Substitutions in a minibinder against alpha N-terminal protein methyltransferase 1

The starting design is a 68-residue minibinder that lays an N-terminal loop and two helices against its target, alpha N-terminal protein methyltransferase 1 from Chelicerata. All structures and binding outcomes here are computational estimates, with no measurements behind them.

Target sequence: MFINGSKVTDDFYDKGANYWKTVDATIDGMLGGFAHISNIDIKGSKKFLSQFIEPLNPPDKKKVPIDHQLKSENKRRALDCGAGIGRVTKNLLLDFFHVVDLLDVNQSFLEEARNHIGPDIYDKRIGQAYCSSLHEFKPNEGIEYDVIWCQWVTGHLTDTHFIDFLLKCRQILKPDGLIIIKDNHTSSDEIDDDMNDSSVTRPHWLYKDIFTKAGLNLISEKRQYQFPKGLYPVRMFAMKAEKIELNQK

Starting binder: MKPDNYEIDPIIEALIDILDTLYAILYIFEDIKEEYGDDPDVNRIISILEAMIEIVAAKIDELEEEQQ

A model of the two together, with the target as the first chain:
Amino acid sequence: MFINGSKVTDDFYDKGANYWKTVDATIDGMLGGFAHISNIDIKGSKKFLSQFIEPLNPPDKKKVPIDHQLKSENKRRALDCGAGIGRVTKNLLLDFFHVVDLLDVNQSFLEEARNHIGPDIYDKRIGQAYCSSLHEFKPNEGIEYDVIWCQWVTGHLTDTHFIDFLLKCRQILKPDGLIIIKDNHTSSDEIDDDMNDSSVTRPHWLYKDIFTKAGLNLISEKRQYQFPKGLYPVRMFAMKAEKIELNQK
Amino acid sequence: MKPDNYEIDPIIEALIDILDTLYAILYIFEDIKEEYGDDPDVNRIISILEAMIEIVAAKIDELEEEQQ
């Protein structure tokens, strides 16, 4: 079996899951010992997301308390894929979306998310917490998302499962919804394997190839700057579902 | 976050250093705006920094594509 042009062993997913079981349920654990970059990461993500979606209380408009907005029928919803303890949800997604669903394979991270986000906010604004791998994820029927956010998780998928996951994400997007991926890419045109955590780092061209095969239109991309030197570049991609043209009509 | 063993072109590395600095300055002004509200001069400086960032980032992309 091959992934990203590299041979995948039968234990690829087991090794990945086992690695994350050894990681502390803290910001530092989520960032591989780089807790100090969380602010810069969130600032970059917020600036990127603001191109497409206004925050729930924009600075140039009259503030409406979130508790009041939650009574409205026009609620925005996001899915945080690979949510961990909810770092991105707490610091980014809850500024833009009334309800956020969490998806992570690690149950102990999801259990810590309530403490990390804060119980009062969690109980009002976290909808579903799915304990599942991305490749086996089965969303509840009738739930659709304005944004599906995938950050630092795609390297744990085979190319085939990555495409399949994106196809599934397409089916649960609201009209004009976005899939946003923020992840490492190689500086070269080659795939790098990491045998320690059972993941791959994909080149920029391979992400675009996967997006095309998943029927997604890339509408914007930006590189994240201000990260420590010597690390893989990190890039944000925003995609919309490709319209199913009636070419066979 | 993972170490990369790729050796970067020194010119591209210098442009990245410039971008990192521009972003650091940009975020300081955005924090000032958040704390003290709108100011026409702060807003103008933010717009100038964003334009500079866009130009330098595009140049990095161009150079990286030429080296592939």
């Amino acid at each position: 079996m091959f992934i990203n042009g590299s041979k995948v062993t039968d234990d690829f997913y087991d090794k990945g899951a086992n690695y994350w079981k050894t990681v502390d349920a803290t910001i530092d654990g989520m960032l591989g010992g780089f807790a100090h970059i969380s602010n810069i990461d969130i600032k970059g993500s917020k600036k990127f997301l603001s191109q497409f979606i206004e925050p729930l209380n924009p600075p140039d408009k009259k503030k409406v308390p979130i508790d009041h907005q939650l009574k409205s029928e026009n609620k925005r919803r996001a899915l945080d894929c690979g949510a961990g303890i909810g770092r991105v949800t707490k610091n980014l997604l809850l500024d833009f979306f009334h309800v956020v669903d969490l998806l992570d394979v690690n149950q102990s991270f999801l259990e810590e998310a309530r403490n990390h986000i804060g119980p009062d906010i969690y109980d009002k604004r976290i909808g579903q917490a799915y304990c599942s791998s991305l490749h086996e994820f089965k969303p509840n029927e009738g739930i659709e998302y304005d944004v599906i956010w995938c950050q630092w998780v795609t390297g744990h998928l085979t190319d085939t499962h990555f495409i399949d996951f994106l196809l599934k994400c397409r089916q649960i997007l609201k009209p004009d919804g976005l899939i946003i991926i923020k992840d490492n890419h190689t500086s070269s045109d080659e795939i790098d394997d990491d045998m320690n955590d059972s993941s791959v780092t994909r080149p920029h061209w391979l992400y675009k190839d996967i997006f095309t095969k998943a029927g997604l239109n890339l509408i914007s991309e930006k590189r994240q700057y201000q990260f420590p030197k010597g690390l893989y570049p990190v890039r944000m991609f925003a995609m919309k579902a490709e319209k199913i043209e009636l070419n066979q009509k | 976050m993972k170490p990369d063993n790729y050796e970067i072109d020194p010119i591209i590395e210098a442009l990245i250093d410039i971008l990192d600095t521009l972003y650091a300055i940009l975020y300081i002004f955005e924090d000032i705006k958040e704390e003290y509200g709108d100011d026409p001069d702060v807003n103008r400086i933010i717009s100038i920094l964003e334009a500079m960032i866009e130009i330098v980032a595009a140049k990095i992309d161009e150079l990286e594509e030429e080296q592939q």

In the binder's loop, Met1 sits among hydrophobic target side chains, Lys2 forms salt bridges with target Asp194 and Asp197, and the backbone hydrogen bonds to that of target Gly230 and Tyr232. Helix 1 crosses target Tyr225 and Gln226 and continues toward target Lys43 and Lys47. Helix 2 offers glutamates to target Lys47 and Arg223. Each step modifies the parent sequence, meaning the best design so far, and is compared with it.

Step 1. Binder Ile60 to Val, in helix 2, shortens a side chain that only grazes target Tyr225. The variant outperforms the starting design in silico and becomes the parent sequence. Val60 makes no consistent contact with the target, so the contacts do not explain the gain.

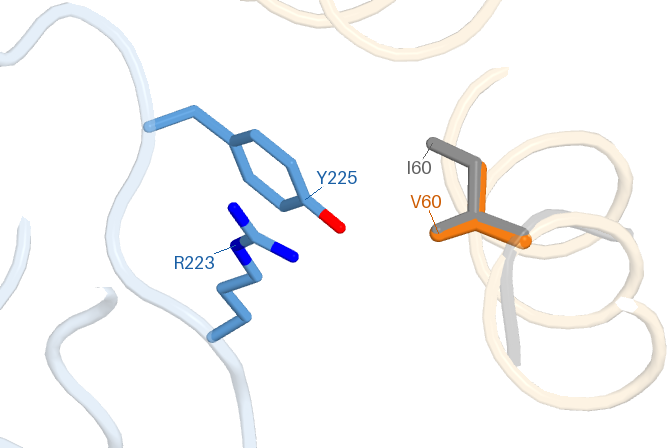
Binder Ile60 to Val near target Arg223 and Tyr225, with the old side chain in gray, the new one in orange and target residues in blue. The close-ups each come from a single predicted structure, whose polar contacts are dashed; the text goes by what most predictions agree on, which may be fewer bonds.

Step 2. Binder Glu64 to Phe replaces the helix 2 acid that forms a salt bridge with target Arg223. In silico the two designs are about level, and the parent sequence stays. Phe64 only brushes the arginine, which suggests that this salt bridge contributes little.

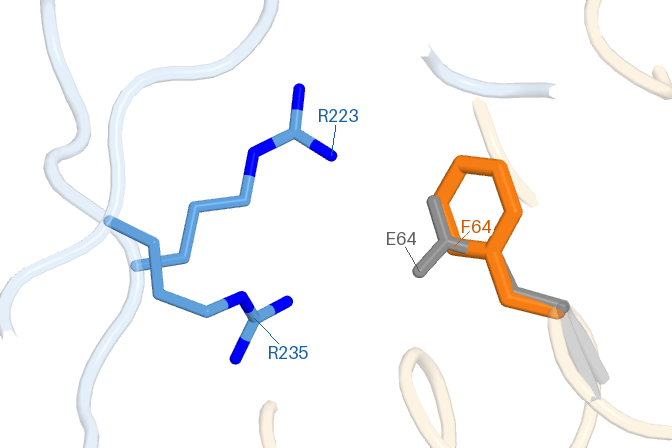
Binder Glu64 to Phe beside target Arg223 and Arg235.

Step 3. Binder Met1 to Asp changes the terminal residue, which nestles against target Phe34, Ile37, Trp152, Phe227 and Leu231. This design underperforms in silico and is dropped. Asp1 hydrogen bonds to target Asn184 but keeps only Trp152 of the former partners. A short, charged side chain probably cannot fill this greasy pocket as flexible methionine does, and it is costly to pull away from water.

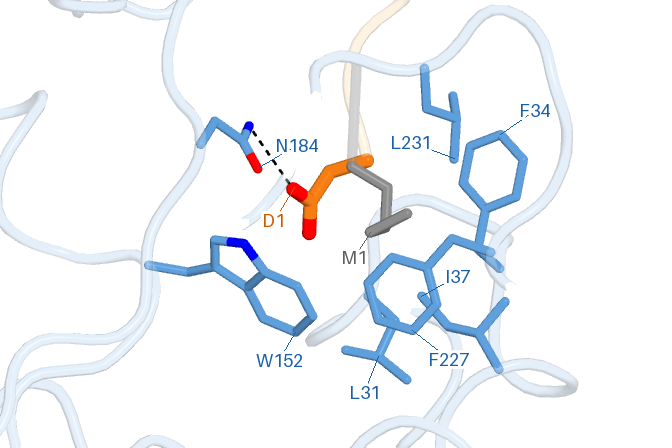
Binder Met1 to Asp among target Phe34, Ile37, Trp152, Asn184, Phe227 and Leu231.

Step 4. Binder Tyr27 to Gln removes a helix 1 ring lying against target Lys43 and Gln226. The variant underperforms the parent sequence in silico and is set aside. Gln27 still meets Lys43 but no longer reaches Gln226. Binder Asp31 also loses its salt bridge to Lys43, and binder Leu26 and Glu50 stop packing against target Lys47. The broad ring may help seat this whole stretch of helix.

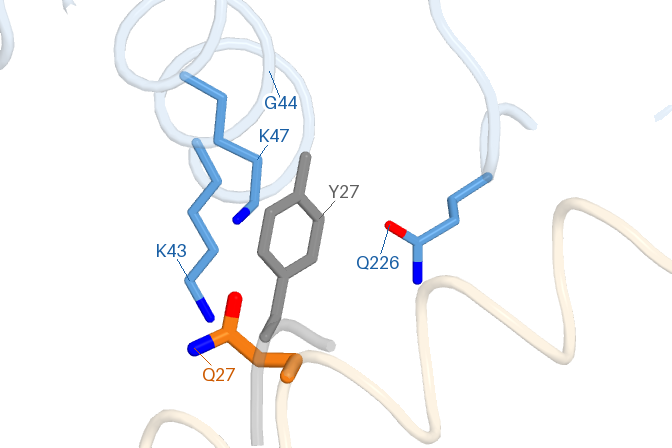
Binder Tyr27 to Gln with target Lys43, Gly44, Lys47 and Gln226.

Step 5. Binder Asp20 to Ala and Leu26 to Lys come together in helix 1. Asp20 touches target Gln226 and hydrogen bonds to its backbone, while Leu26 rests against target Lys47. The pair underperforms by a wide margin in silico and is discarded. Ala20 keeps the touch without the hydrogen bond, and Lys26 puts a positive charge beside Lys47, which loses its salt bridge with binder Glu30 and its packing with binder Glu50. The missing hydrogen bond, the charge repulsion or both could be responsible.

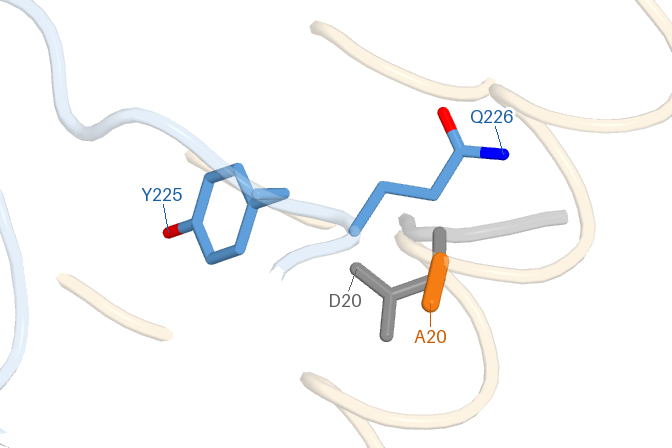
Binder Asp20 to Ala next to target Tyr225 and Gln226.

Step 6. Binder Glu30 to Asp shortens the helix 1 acid paired with target Lys47. Computed performance is essentially unchanged, so the parent sequence stands. Asp30 keeps the salt bridge and also packs against the lysine, whose flexibility probably accommodates either acid.

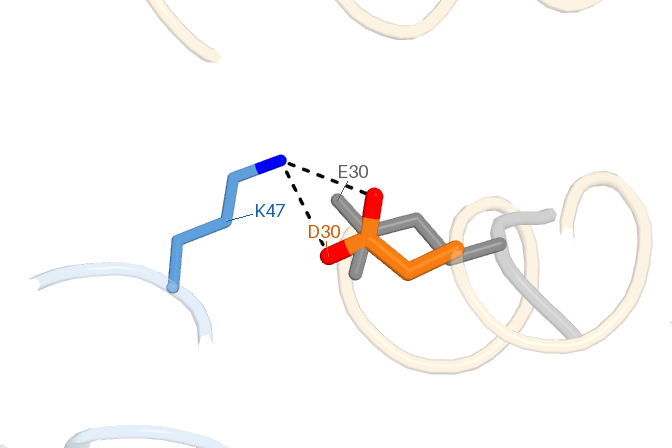
Binder Glu30 to Asp beside target Lys47.

Step 7. Binder Tyr23 to Lys is combined with Asp38 to Glu. Tyr23, in helix 1, lies against target Tyr225 and Gln226, while Asp38, in the loop between the helices, scarcely reaches target Asp60. In silico the variant underperforms heavily, and neither substitution is kept. Lys23 meets the same two residues, and Glu38 has no lasting target contact. Binder Glu64 gains a salt bridge to target Arg235, while binder Glu50 loses its packing against target Lys47. Trading a flat aromatic surface for a flexible, charged chain seems the likelier cause, though neither substitution is tested alone.

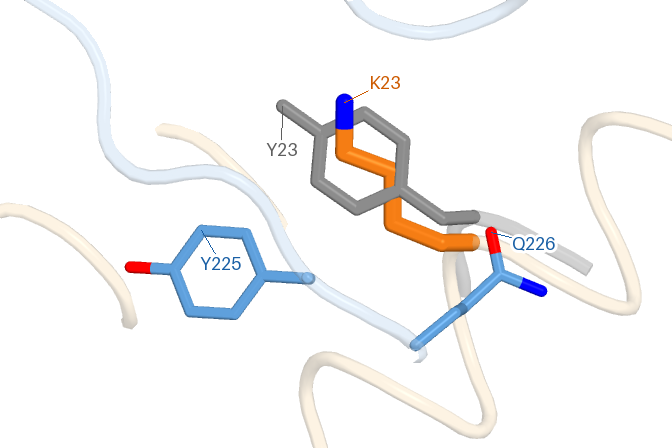
Binder Tyr23 to Lys with target Tyr225 and Gln226.

Step 8. Binder Glu64 to Asp keeps the charge facing target Arg223 on a shorter side chain. The result roughly ties with the parent sequence in silico and is not adopted. Asp64 preserves the salt bridge, but since phenylalanine fares similarly without it, the position appears permissive.

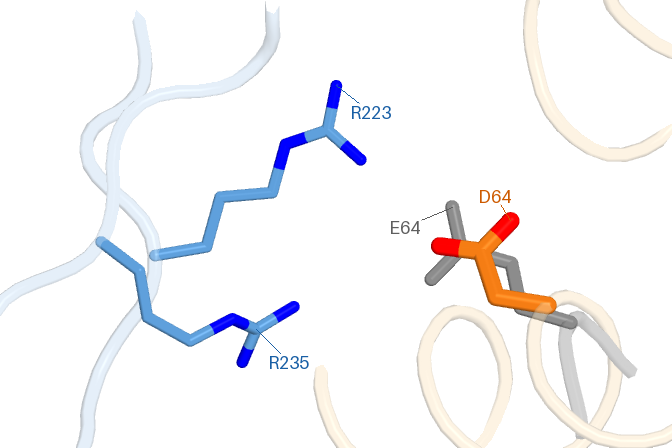
Binder Glu64 to Asp near target Arg223 and Arg235.

Step 9. Binder Pro3 to Lys and Asp4 to Glu alter the N-terminal loop. Pro3 skims target Gly230, Leu231 and Tyr232. Asp4 hydrogen bonds to target Ser187, pairs backbones with Gly230, leans on Leu231 and Tyr232, and sits near the like charge of target Asp192. Together the substitutions outperform the parent sequence in silico, and both are carried forward. Lys3 remains peripheral. Glu4 gives up the Leu231 contact, keeps the rest, and now also packs against Ser187 and hydrogen bonds to its backbone. The longer reach may explain the gain, but replacing proline could also let the loop settle differently, so the credit cannot be assigned.

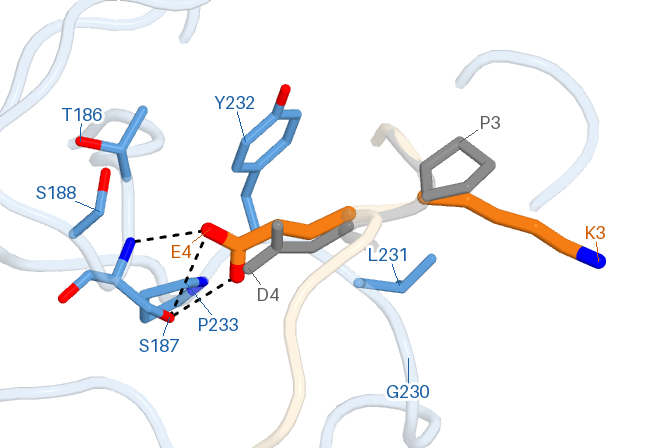
Binder Pro3 to Lys and Asp4 to Glu among target Ser187, Gly230, Leu231 and Tyr232.

Step 10. Binder Glu50 to Gln neutralizes a helix 2 residue that packs against target Lys47 and forms a salt bridge with it. No clear difference emerges in silico, and Glu50 stays. Gln50 makes only glancing contact with the lysine. The salt bridge seems dispensable, perhaps because binder Glu30 also pairs with Lys47.

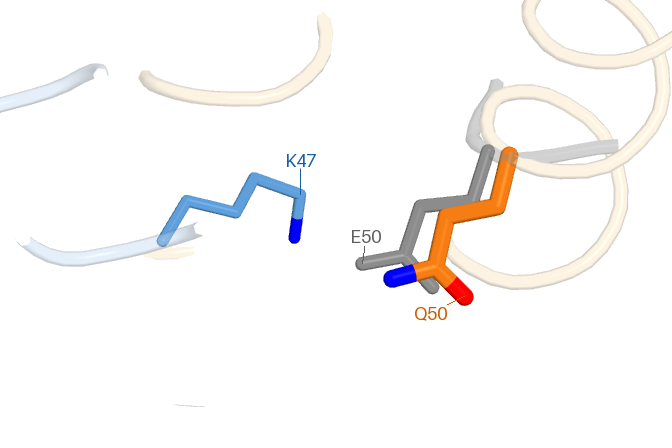
Binder Glu50 to Gln next to target Lys47.

Step 11. Binder Leu26 to Gln puts a polar group where leucine rests against target Lys47. The variant performs on a par with the parent sequence in silico and is not retained. Gln26 hydrogen bonds to the lysine, and binder Tyr23 now touches it too. These contacts plausibly make up for the leucine's packing, so the position need not be hydrophobic.

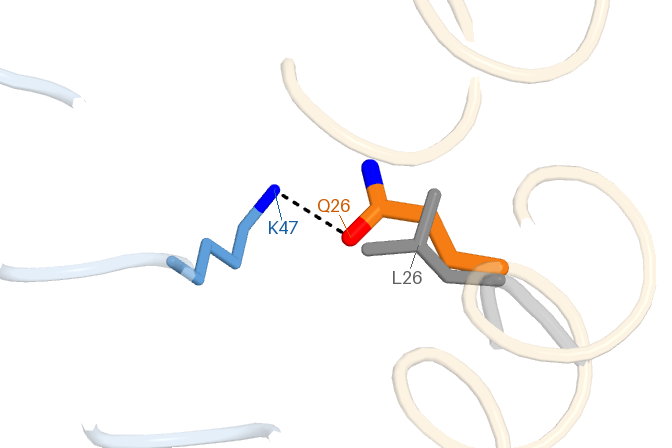
Binder Leu26 to Gln beside target Lys47.

Step 12. Binder Glu30 to Asp again shortens a salt bridge partner of target Lys47, now with the revised N-terminal loop in place. The in silico comparison is about even, leaving the parent sequence unchanged. Asp30 both pairs with and packs against the lysine. Binder Glu34 gains a salt bridge to target Lys46, with no evident benefit.

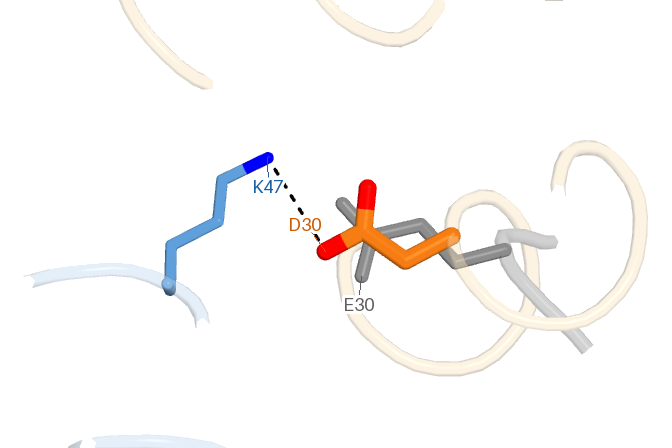
Binder Glu30 to Asp with target Lys47.

Step 13. Binder Leu19 to Ala trims a helix 1 side chain that presses on target Tyr225. This design outperforms in silico and takes over as the parent sequence. Ala19 still touches Tyr225, binder Asp20 now does too, and binder Ile16 reaches target Arg223. Less bulk may let the helix settle more snugly around the tyrosine, apparently outweighing a new approach of like charges between binder Asp38 and target Asp60.

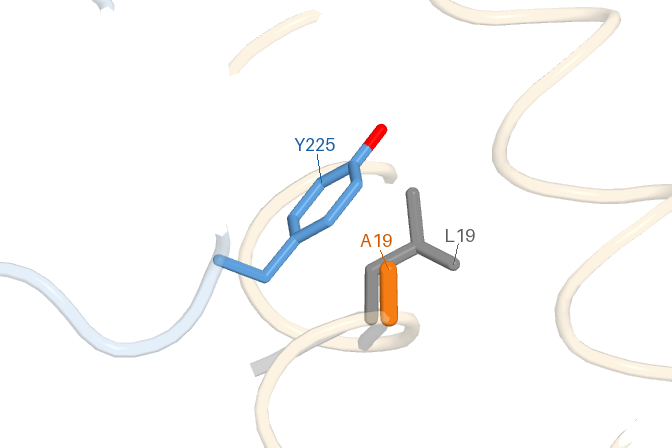
Binder Leu19 to Ala against target Tyr225.

Step 14. Binder Glu64 to Asp revisits the salt bridge with target Arg223 in the updated design. It about matches the parent sequence in silico, and Glu64 remains. Asp64 holds the same pairing, again suggesting that side chain length matters little here.

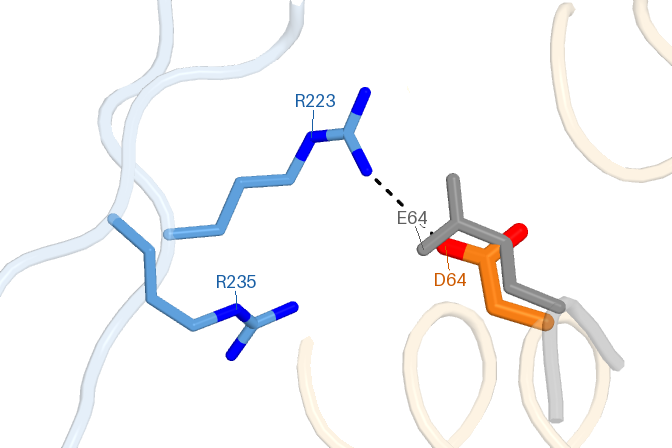
Binder Glu64 to Asp alongside target Arg223 and Arg235.

Step 15. Binder Asp20 to Trp introduces a large ring where the acid touches target Tyr225 and Gln226 and hydrogen bonds to the Gln226 backbone. The variant greatly underperforms in silico and is rejected. Trp20 lies against target Gln226 and Phe227 and hydrogen bonds to Gln226 through its own backbone, while binder Glu54 gains a salt bridge to target Lys222. The Tyr225 contact and the side chain's hydrogen bond are gone. Ala20 also lacks that bond, which points to it as an anchor, although that variant has a second substitution and tryptophan's bulk may carry its own cost.

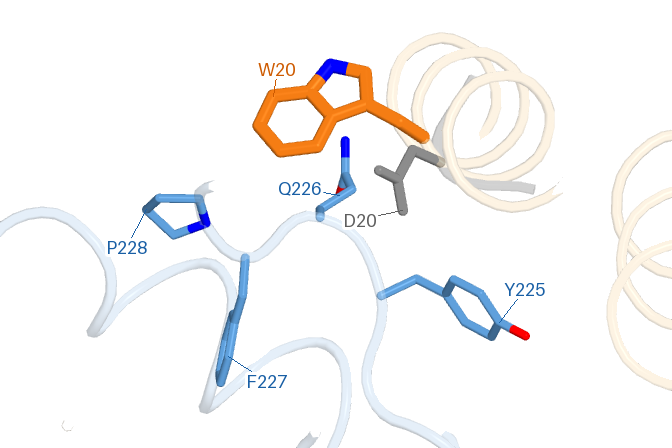
Binder Asp20 to Trp with target Tyr225, Gln226, Phe227 and Pro228.

The best design is the one from step 13, carrying Pro3 to Lys, Asp4 to Glu, Leu19 to Ala and Ile60 to Val. It far outperforms the starting design in silico, and its interface is predicted with confidence.

Final binder: MKKENYEIDPIIEALIDIADTLYAILYIFEDIKEEYGDDPDVNRIISILEAMIEIVAAKVDELEEEQQ

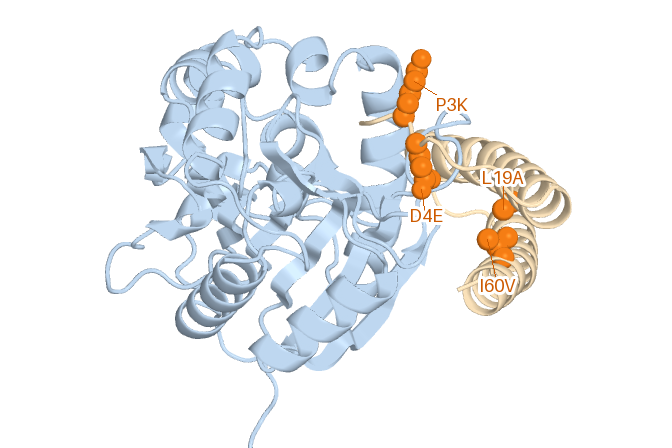
The whole final complex, with the target in pale blue, the binder in pale orange and the side chains that differ from the start as orange spheres.

Against this target, the predictions favor a binder held by its N-terminal loop and first helix. In the loop, they prefer hydrophobic methionine to an acid at position 1, in the pocket around target Trp152. They also favor Lys3 and Glu4 as a pair, with the glutamate reaching target Ser187. Binder Lys2 keeps its modelled salt bridges to target Asp194 and Asp197, though its importance is untested.

Around target Tyr225 and Gln226, the favored binder has a small residue at 19, an aspartate at 20 that bonds to the target backbone, and aromatic rings at 27 and probably 23. Valine is preferred to isoleucine at 60, for unclear reasons. There is more freedom at binder positions 26 (leucine or glutamine), 30 (either acid), 50 (glutamate or glutamine) and 64 (either acid or phenylalanine). The predictions argue against tryptophan at 20 and, less certainly because the evidence comes from paired substitutions, against alanine at 20, lysine at 23 and a positive charge at 26 beside target Lys47.